Nanobody variants against an Exiguobacterium PilZ domain-containing protein

The starting design is a 126-residue nanobody (VHH), modelled with all three CDR loops against a PilZ domain-containing protein from Exiguobacterium.

Target sequence: MKIKRNESFRYQFDQPVSGEFYLVKEGRRTPVGSMKIHNLSPSGMAIATPLKLPIDRSMSIVVEFSLLPGLEPLKLNGRILHEKWLDDQRLYGILLETMKEEQQQIIDMIKQFVKTTS

Starting nanobody: EVQLVESGGGLVQPGGSLRLSCAASGRISSFKFTAWYRQAPGKGRELVAGIYKNGRTYYADSVKGRFTISRDNAKNTLYLQMNSLRPEDTAVYYCVASNYYNVSSSGSRNDEGVYWGQGTLVTVSS

The two are predicted to dock like this:
Amino acid sequence: MKIKRNESFRYQFDQPVSGEFYLVKEGRRTPVGSMKIHNLSPSGMAIATPLKLPIDRSMSIVVEFSLLPGLEPLKLNGRILHEKWLDDQRLYGILLETMKEEQQQIIDMIKQFVKTTS
Amino acid sequence: EVQLVESGGGLVQPGGSLRLSCAASGRISSFKFTAWYRQAPGKGRELVAGIYKNGRTYYADSVKGRFTISRDNAKNTLYLQMNSLRPEDTAVYYCVASNYYNVSSSGSRNDEGVYWGQGTLVTVSS
Repeated sequence: MKIKRNESFRYQFDQPVSGEFYLVKEGRRTPVGSMKIHNLSPSGMAIATPLKLPIDRSMSIVVEFSLLPGLEPLKLNGRILHEKWLDDQRLYGILLETMKEEQQQIIDMIKQFVKTTS
Repeated sequence: EVQLVESGGGLVQPGGSLRLSCAASGRISSFKFTAWYRQAPGKGRELVAGIYKNGRTYYADSVKGRFTISRDNAKNTLYLQMNSLRPEDTAVYYCVASNYYNVSSSGSRNDEGVYWGQGTLVTVSS
């Protein structure tokens, strides 16, 4: 079992942020789908989408988003861990497979979002 | 439900100016992001300029220094002052008010909390 060791902060958006995703299995990728990001941390995110996503160990998800206009989009690999139901929507928990540099990029993007929108 | 009505579009020569207005039926100051998008014939919509709830502004690179977004909270009106107009500025301009800090450039008319006007045509031609 992996112990959650250093996830101490997860930013909750008061209104979800739009993004895109696709799934990858055995080197093949799906068409791009739309998502709404409900929360974000350096190692994870929660998304809503009208699409039903499989929770399959052999499958990965690629997410692409920018929190504000003009910021360089982040394109990150991840895995779908679980789903929850929220007001007729599927809310998926995503583990982001981020390197240290990507984790810092997420932190910086959240800081810029807070600075710009507060 | 918020309704947005644009006005001020028209035909103008290159180098000219126009001021677009967007009247809102609700409190424009309550939205997280209010903006002008444009769509040229045969192209997708693009964000031109936006103003956040806290008053900070955003401009696309193609319009920086030529366009100025502003809002008058007392009149519930969003403005776009367009100076030094070029033929490539020809487009239908849309007013958008959103409860989100980012809005898809393709725009979804079914997104709850995102409101689009019907658009006003700006033509820049000699």

Numbering is sequential along each chain and follows no antibody scheme. The structures are computed, so every effect on binding is a prediction too.

In the nanobody's CDR1, Lys32 forms a salt bridge with target Asp14, while Phe33 joins framework Leu47 against target Pro69. CDR2 lies across target Leu68, Gly70, Thr116 and Ser118. CDR3 reaches target Pro16, Ser18, Lys36 and Ser66, along with the helical Phe113 and Thr117. Each variant is built on the working design, meaning the best so far.

1. Binder Phe33 goes to Val and Tyr52 to Gln. The original rings rest on target Pro69 and on Leu68 and Thr116, respectively. Versus the working design, the variant is predicted to bind far worse. It has no reliable pose, so its contacts are unknown. Losing nonpolar cover over the target loop is a plausible cause, though either mutation could be responsible.

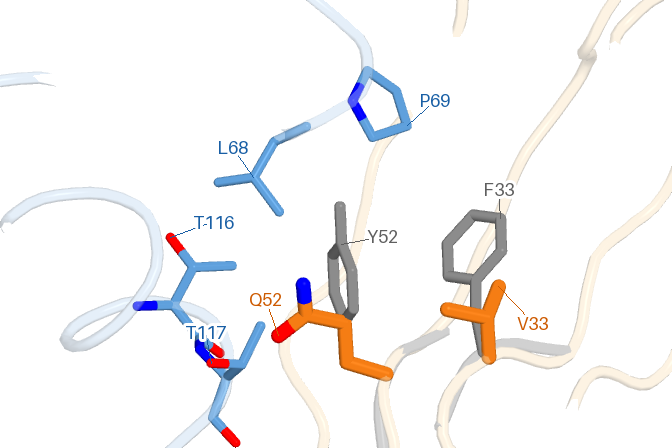
Tyr52 to Gln and Phe33 to Val, laid onto the earlier pose, with old side chains gray, new ones orange, and target Leu68, Pro69, Thr116 and Thr117 blue. These views use one predicted model apiece and draw its polar contacts as dashes; the description keeps to bonds found in a majority of the models.

2. Binder Tyr58, which lies against target Gly70, goes to Asn, and Tyr100, against target Pro16, goes to Ser. The computation predicts weaker binding and cannot place the nanobody with confidence. Glycine and proline offer surfaces that suit a flat ring, and small polar side chains probably cover them poorly.

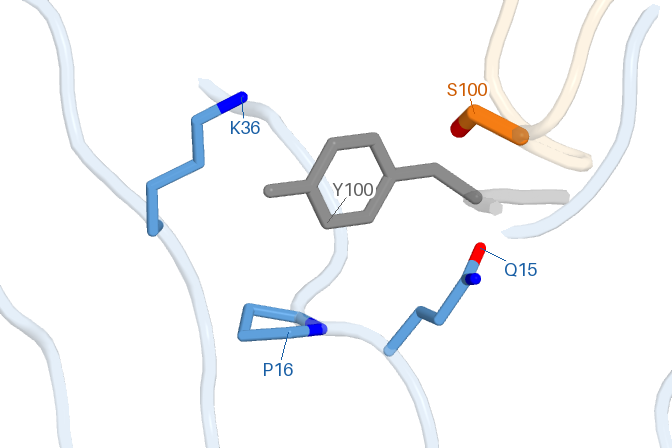
Tyr100 to Ser, near target Gln15, Pro16 and Lys36.

3. Binder Arg56 goes to Leu and Asn102 to Ser. The arginine leans on target Thr116, and the asparagine hydrogen-bonds to the backbone of target Ser18 and Ser66. This variant is expected to associate less readily than the working design. Its placement is uncertain, but serine may be too short to bridge those backbone segments.

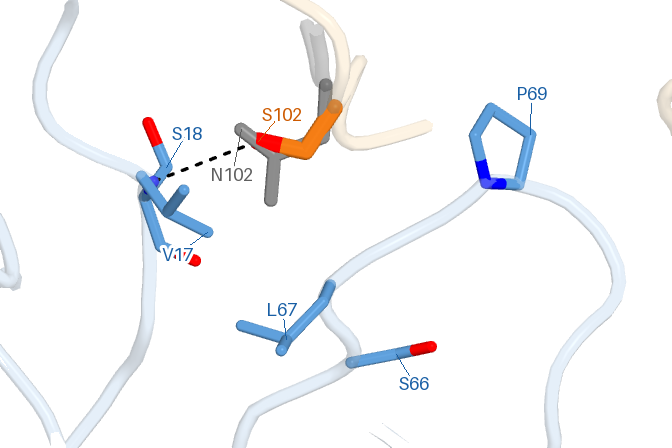
Asn102 to Ser, among target Val17, Ser18, Ser66, Leu67 and Pro69.

4. Binder Asn99, which only grazes target Gln15, goes to Tyr, and Asn102, the link to target Ser18 and Ser66, goes to Val. In the model this looks like a worse binder, and no dependable pose emerges. Valine's side chain cannot hydrogen-bond, which may explain the loss, although the added bulk at 99 could also matter.

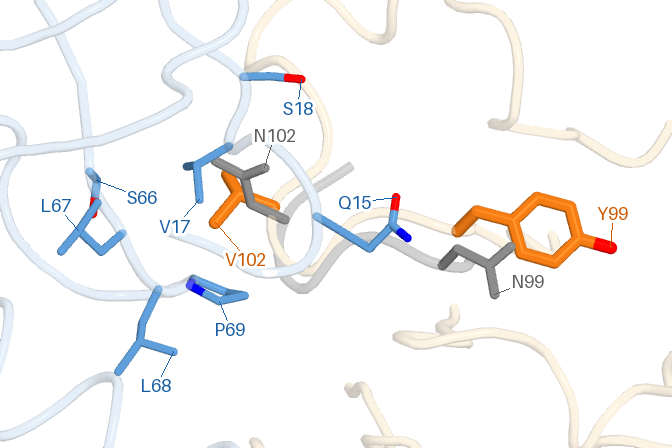
Asn102 to Val and Asn99 to Tyr, with target Gln15, Ser18, Ser66 and nearby residues.

5. Binder Lys32 goes to Arg and Tyr101 to Asp. The lysine pairs with target Asp14, and the tyrosine sits against target Phe113 and Thr117. Once both mutations are made, the predicted interaction is undermined, and the pose is unresolved. Arginine preserves the charge, so the likelier cause is replacing a ring with a carboxylate beside the target's phenylalanine.

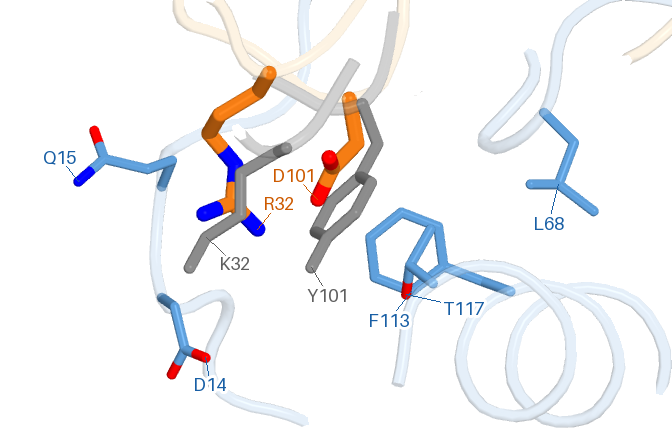
Tyr101 to Asp and Lys32 to Arg, with target Asp14, Gln15, Leu68, Phe113 and Thr117.

6. Binder Asn54, hydrogen-bonded to the backbone of target Thr116 and Ser118, goes to Arg, and Asn99, at the edge of target Gln15, goes to Asp. Relative to the working design, computed binding is worse. There is no trustworthy structure to inspect, but a long arginine may fit the end of the target helix less well than a compact amide.

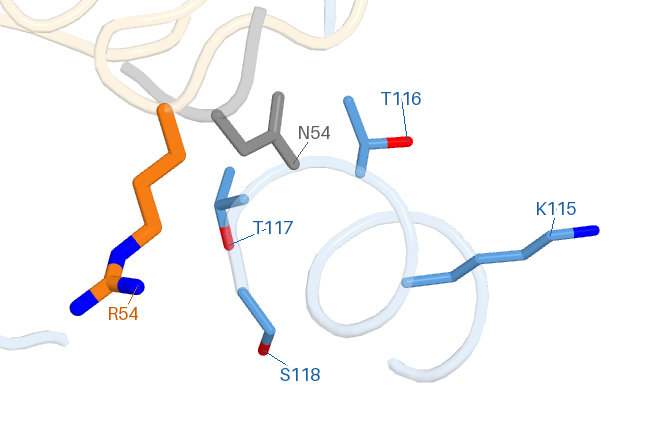
Asn54 to Arg, beside target Lys115 through Ser118.

7. Binder Asn99 goes to Ser and Asp111 to Leu. The asparagine brushes target Gln15, and the aspartate makes a salt bridge with target Lys36. The pair is predicted to weaken binding greatly. The geometry is unsettled, but leucine cannot balance the lysine's charge, making the lost salt bridge a reasonable suspect.

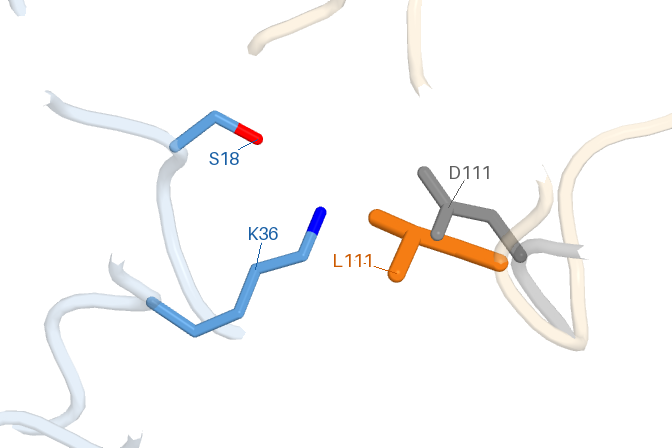
Asp111 to Leu, laid onto the earlier pose, with target Ser18 and Lys36.

8. Binder Tyr52, against target Leu68 and Thr116, goes to Asp, and Asn102, bonded to target Ser18 and Ser66, goes to Ser. The variant is expected to associate far less readily, and its contacts cannot be assigned. The drop exceeds that of variant 3, which shares Ser102, suggesting that a charge near target Leu68 is costly. The starting nanobody remains the working design.

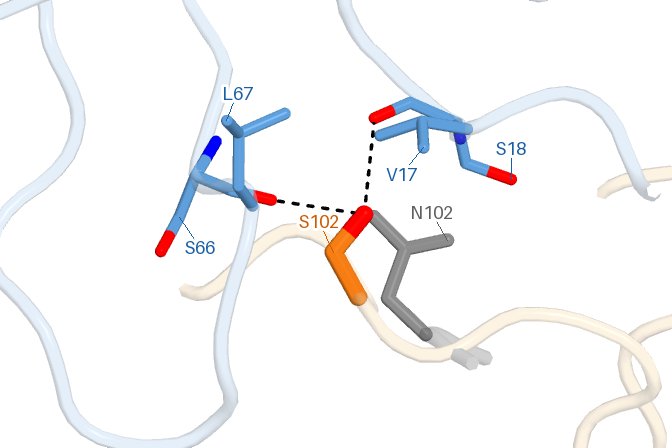
Asn102 to Ser, with target Val17, Ser18, Ser66 and Leu67.

9. Binder Lys32, the salt-bridge partner of target Asp14, goes to Tyr. The modelled variant looks like a better binder and becomes the working design. Tyr32 settles against target Gln15, which also gains a hydrogen bond from the backbone of binder Asn99 and packing from binder Tyr101. Tyr101 now hydrogen-bonds to target Asp14 as well. This network apparently outweighs the lost charge pair.

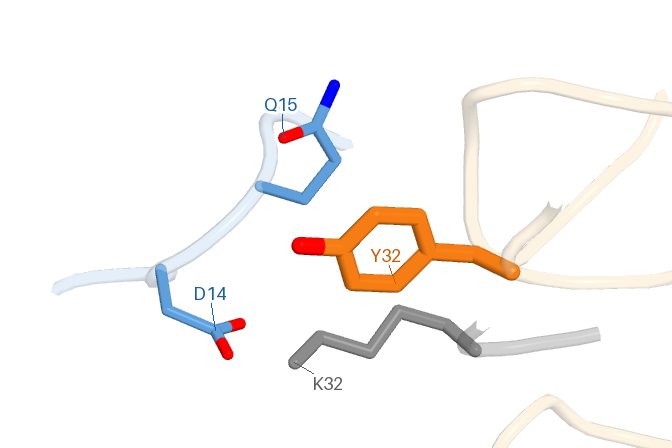
Lys32 to Tyr, beside target Asp14 and Gln15.

10. Binder Tyr32 and Asn102 both go to Gly. The tyrosine covers target Gln15, while the asparagine bonds to target Ser18 and Ser66 and now touches Pro69. With these mutations made, the computed interaction is weakened. Gly32 scarcely reaches Gln15, and Gly102 offers only a backbone hydrogen bond to Ser18. Binder Tyr58 and Tyr101 gain contacts, apparently too little to offset the missing side chains and any added loop flexibility.

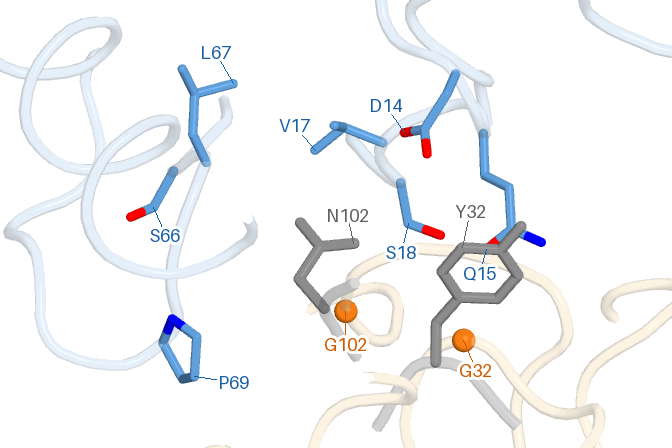
Asn102 to Gly and Tyr32 to Gly, with target Gln15, Ser18, Ser66, Pro69 and their neighbours.

11. Binder Arg109, a CDR3 residue with no persistent target contact, goes to Tyr. Versus the working design, it is predicted to bind about equally well and is not carried forward. Tyrosine finds no steady partner either, though binder Asn54 picks up contact with target Thr117. Position 109 seems to contribute little.

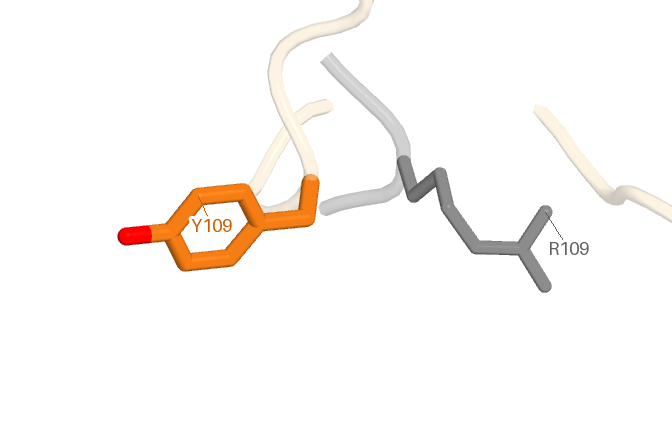
Arg109 to Tyr, with the old binder laid onto the new pose and no target residue near enough to draw.

12. Binder Tyr52 goes to Phe and Glu112 to Pro. The tyrosine lies on target Leu68, Pro69 and Thr116, while the glutamate just skims target Lys36. The computation predicts stronger binding, and both mutations join the working design. Phe52 keeps the same partners, and Pro112 has no lasting contact. Binder Ser105 gains a hydrogen bond to target Glu20, while binder Asn102 leaves target Pro69. Removing the hydroxyl may suit the largely nonpolar patch, or proline may steady CDR3; the effects cannot be separated.

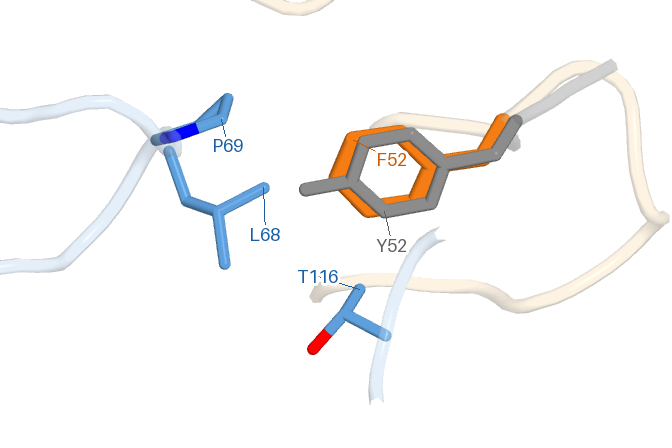
Tyr52 to Phe, against target Leu68, Pro69 and Thr116.

13. Binder Asn102, which touches target Ser18 and hydrogen-bonds to its backbone, goes to Ile. The variant is predicted to associate less readily than the working design. Ile102 contacts target Leu67, Leu68 and Pro69 instead, and binder Ser105 and Ser106 lose their hydrogen bonds to target Glu20. This single mutation suggests that nonpolar packing cannot replace the amide's role in positioning CDR3 along the target strand.

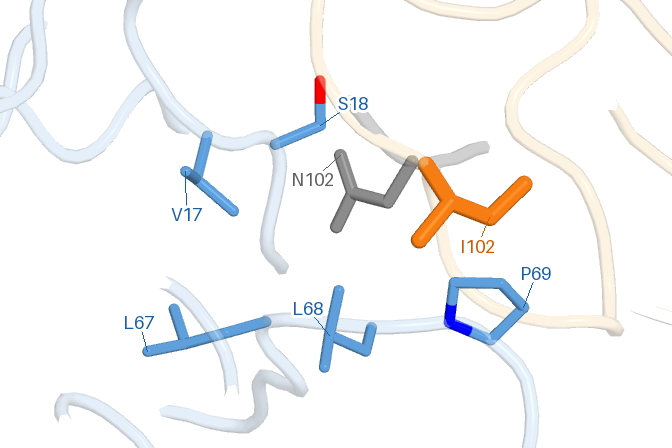
Asn102 to Ile, with target Val17, Ser18 and Leu67 through Pro69.

14. Binder Phe52, on target Leu68, Pro69 and Thr116, goes to Leu, and Arg56, also on Thr116, goes to Gln. By prediction this looks like a better binder, and both mutations are kept. Leu52 makes only glancing contact, while Gln56 stays on Thr116. Binder Tyr101 gains packing against target Val17 and backbone-to-backbone hydrogen bonds with Pro16 and Ser18. Binder Asn54 and Asn102 give up their bonds to the backbone of target Ser118 and Ser18, respectively. The local contacts do not explain the gain; smaller CDR2 side chains may let CDR3 sit closer to the strand.

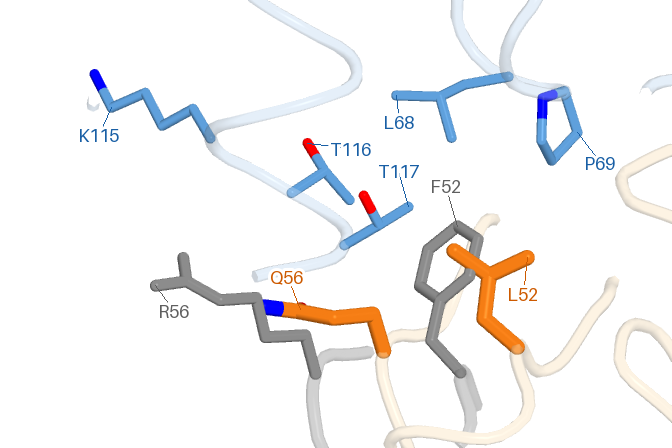
Phe52 to Leu and Arg56 to Gln, with target Leu68, Pro69 and Lys115 through Thr117.

15. Binder Gln56, resting on target Thr116, goes to Ser, and Asn99, whose backbone bonds to target Gln15, goes to Thr. Once these are made, the modelled interaction is undermined, so neither is kept. Ser56 hydrogen-bonds to the Thr116 backbone, and Thr99 retains the Gln15 bond. Binder Asn102 rearranges on target Ser18 and leaves Pro69, while binder Tyr101 loses its backbone pairing with Ser18. That looser pairing may outweigh the new bonds, including one from binder Asn54 to target Thr117.

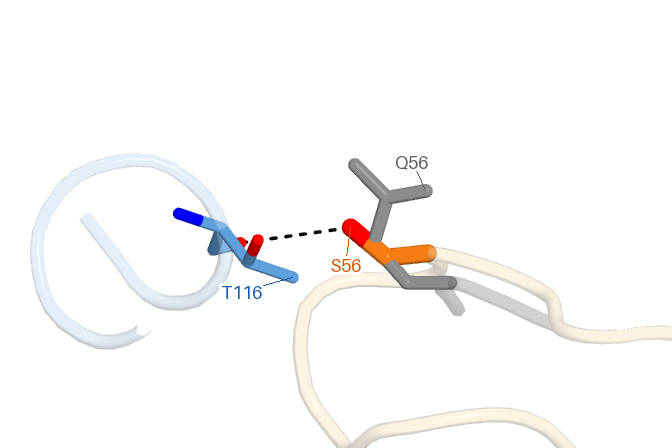
Gln56 to Ser, beside target Thr116.

The best design overall is variant 14, which is predicted to bind far better than the start and has a confidently modelled interface. Its net mutations are Lys32 to Tyr, Tyr52 to Leu, Arg56 to Gln and Glu112 to Pro, with that proline now resting on target Pro50.

Final nanobody: EVQLVESGGGLVQPGGSLRLSCAASGRISSFYFTAWYRQAPGKGRELVAGILKNGQTYYADSVKGRFTISRDNAKNTLYLQMNSLRPEDTAVYYCVASNYYNVSSSGSRNDPGVYWGQGTLVTVSS

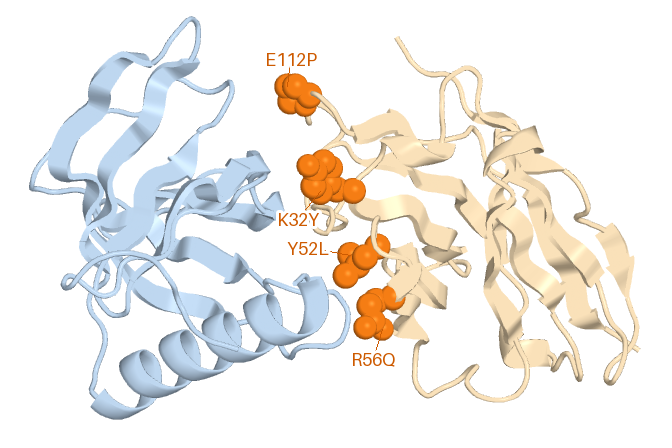
The final complex, with the target pale blue, the binder pale orange and side chains that differ from the start as orange spheres.

The predictions favor a binder whose CDR3 follows the target from Asp14 to Glu20. Binder Tyr101 is central, pairing its backbone with target Pro16 and Ser18 while also reaching Phe113 and Thr117. Aromatic side chains at binder 32 and 100 cover target Gln15 and Pro16, and Tyr32 is the only gain traced to a single mutation. Asparagine is preferred at binder 102, where variants carrying Ser, Val, Gly or Ile all fare worse. Further along, binder Ser104 and Ser106 hydrogen-bond to target Glu20, binder Asn110 and Asp111 bond to target Ser34, and Asp111 supplies a negative charge for target Lys36.

Around target Pro69 and Gly70, the favored models keep the nonpolar surfaces of binder Phe33, Leu47 and Tyr58. They place a hydrophobic residue, not necessarily aromatic, at binder 52, and neutral amides at 54 and 56 against target Thr116. They argue against Gln or Asp at binder 52, removing the acid at 111, and trading interface rings for small side chains, although each of these cautions rests on paired mutations.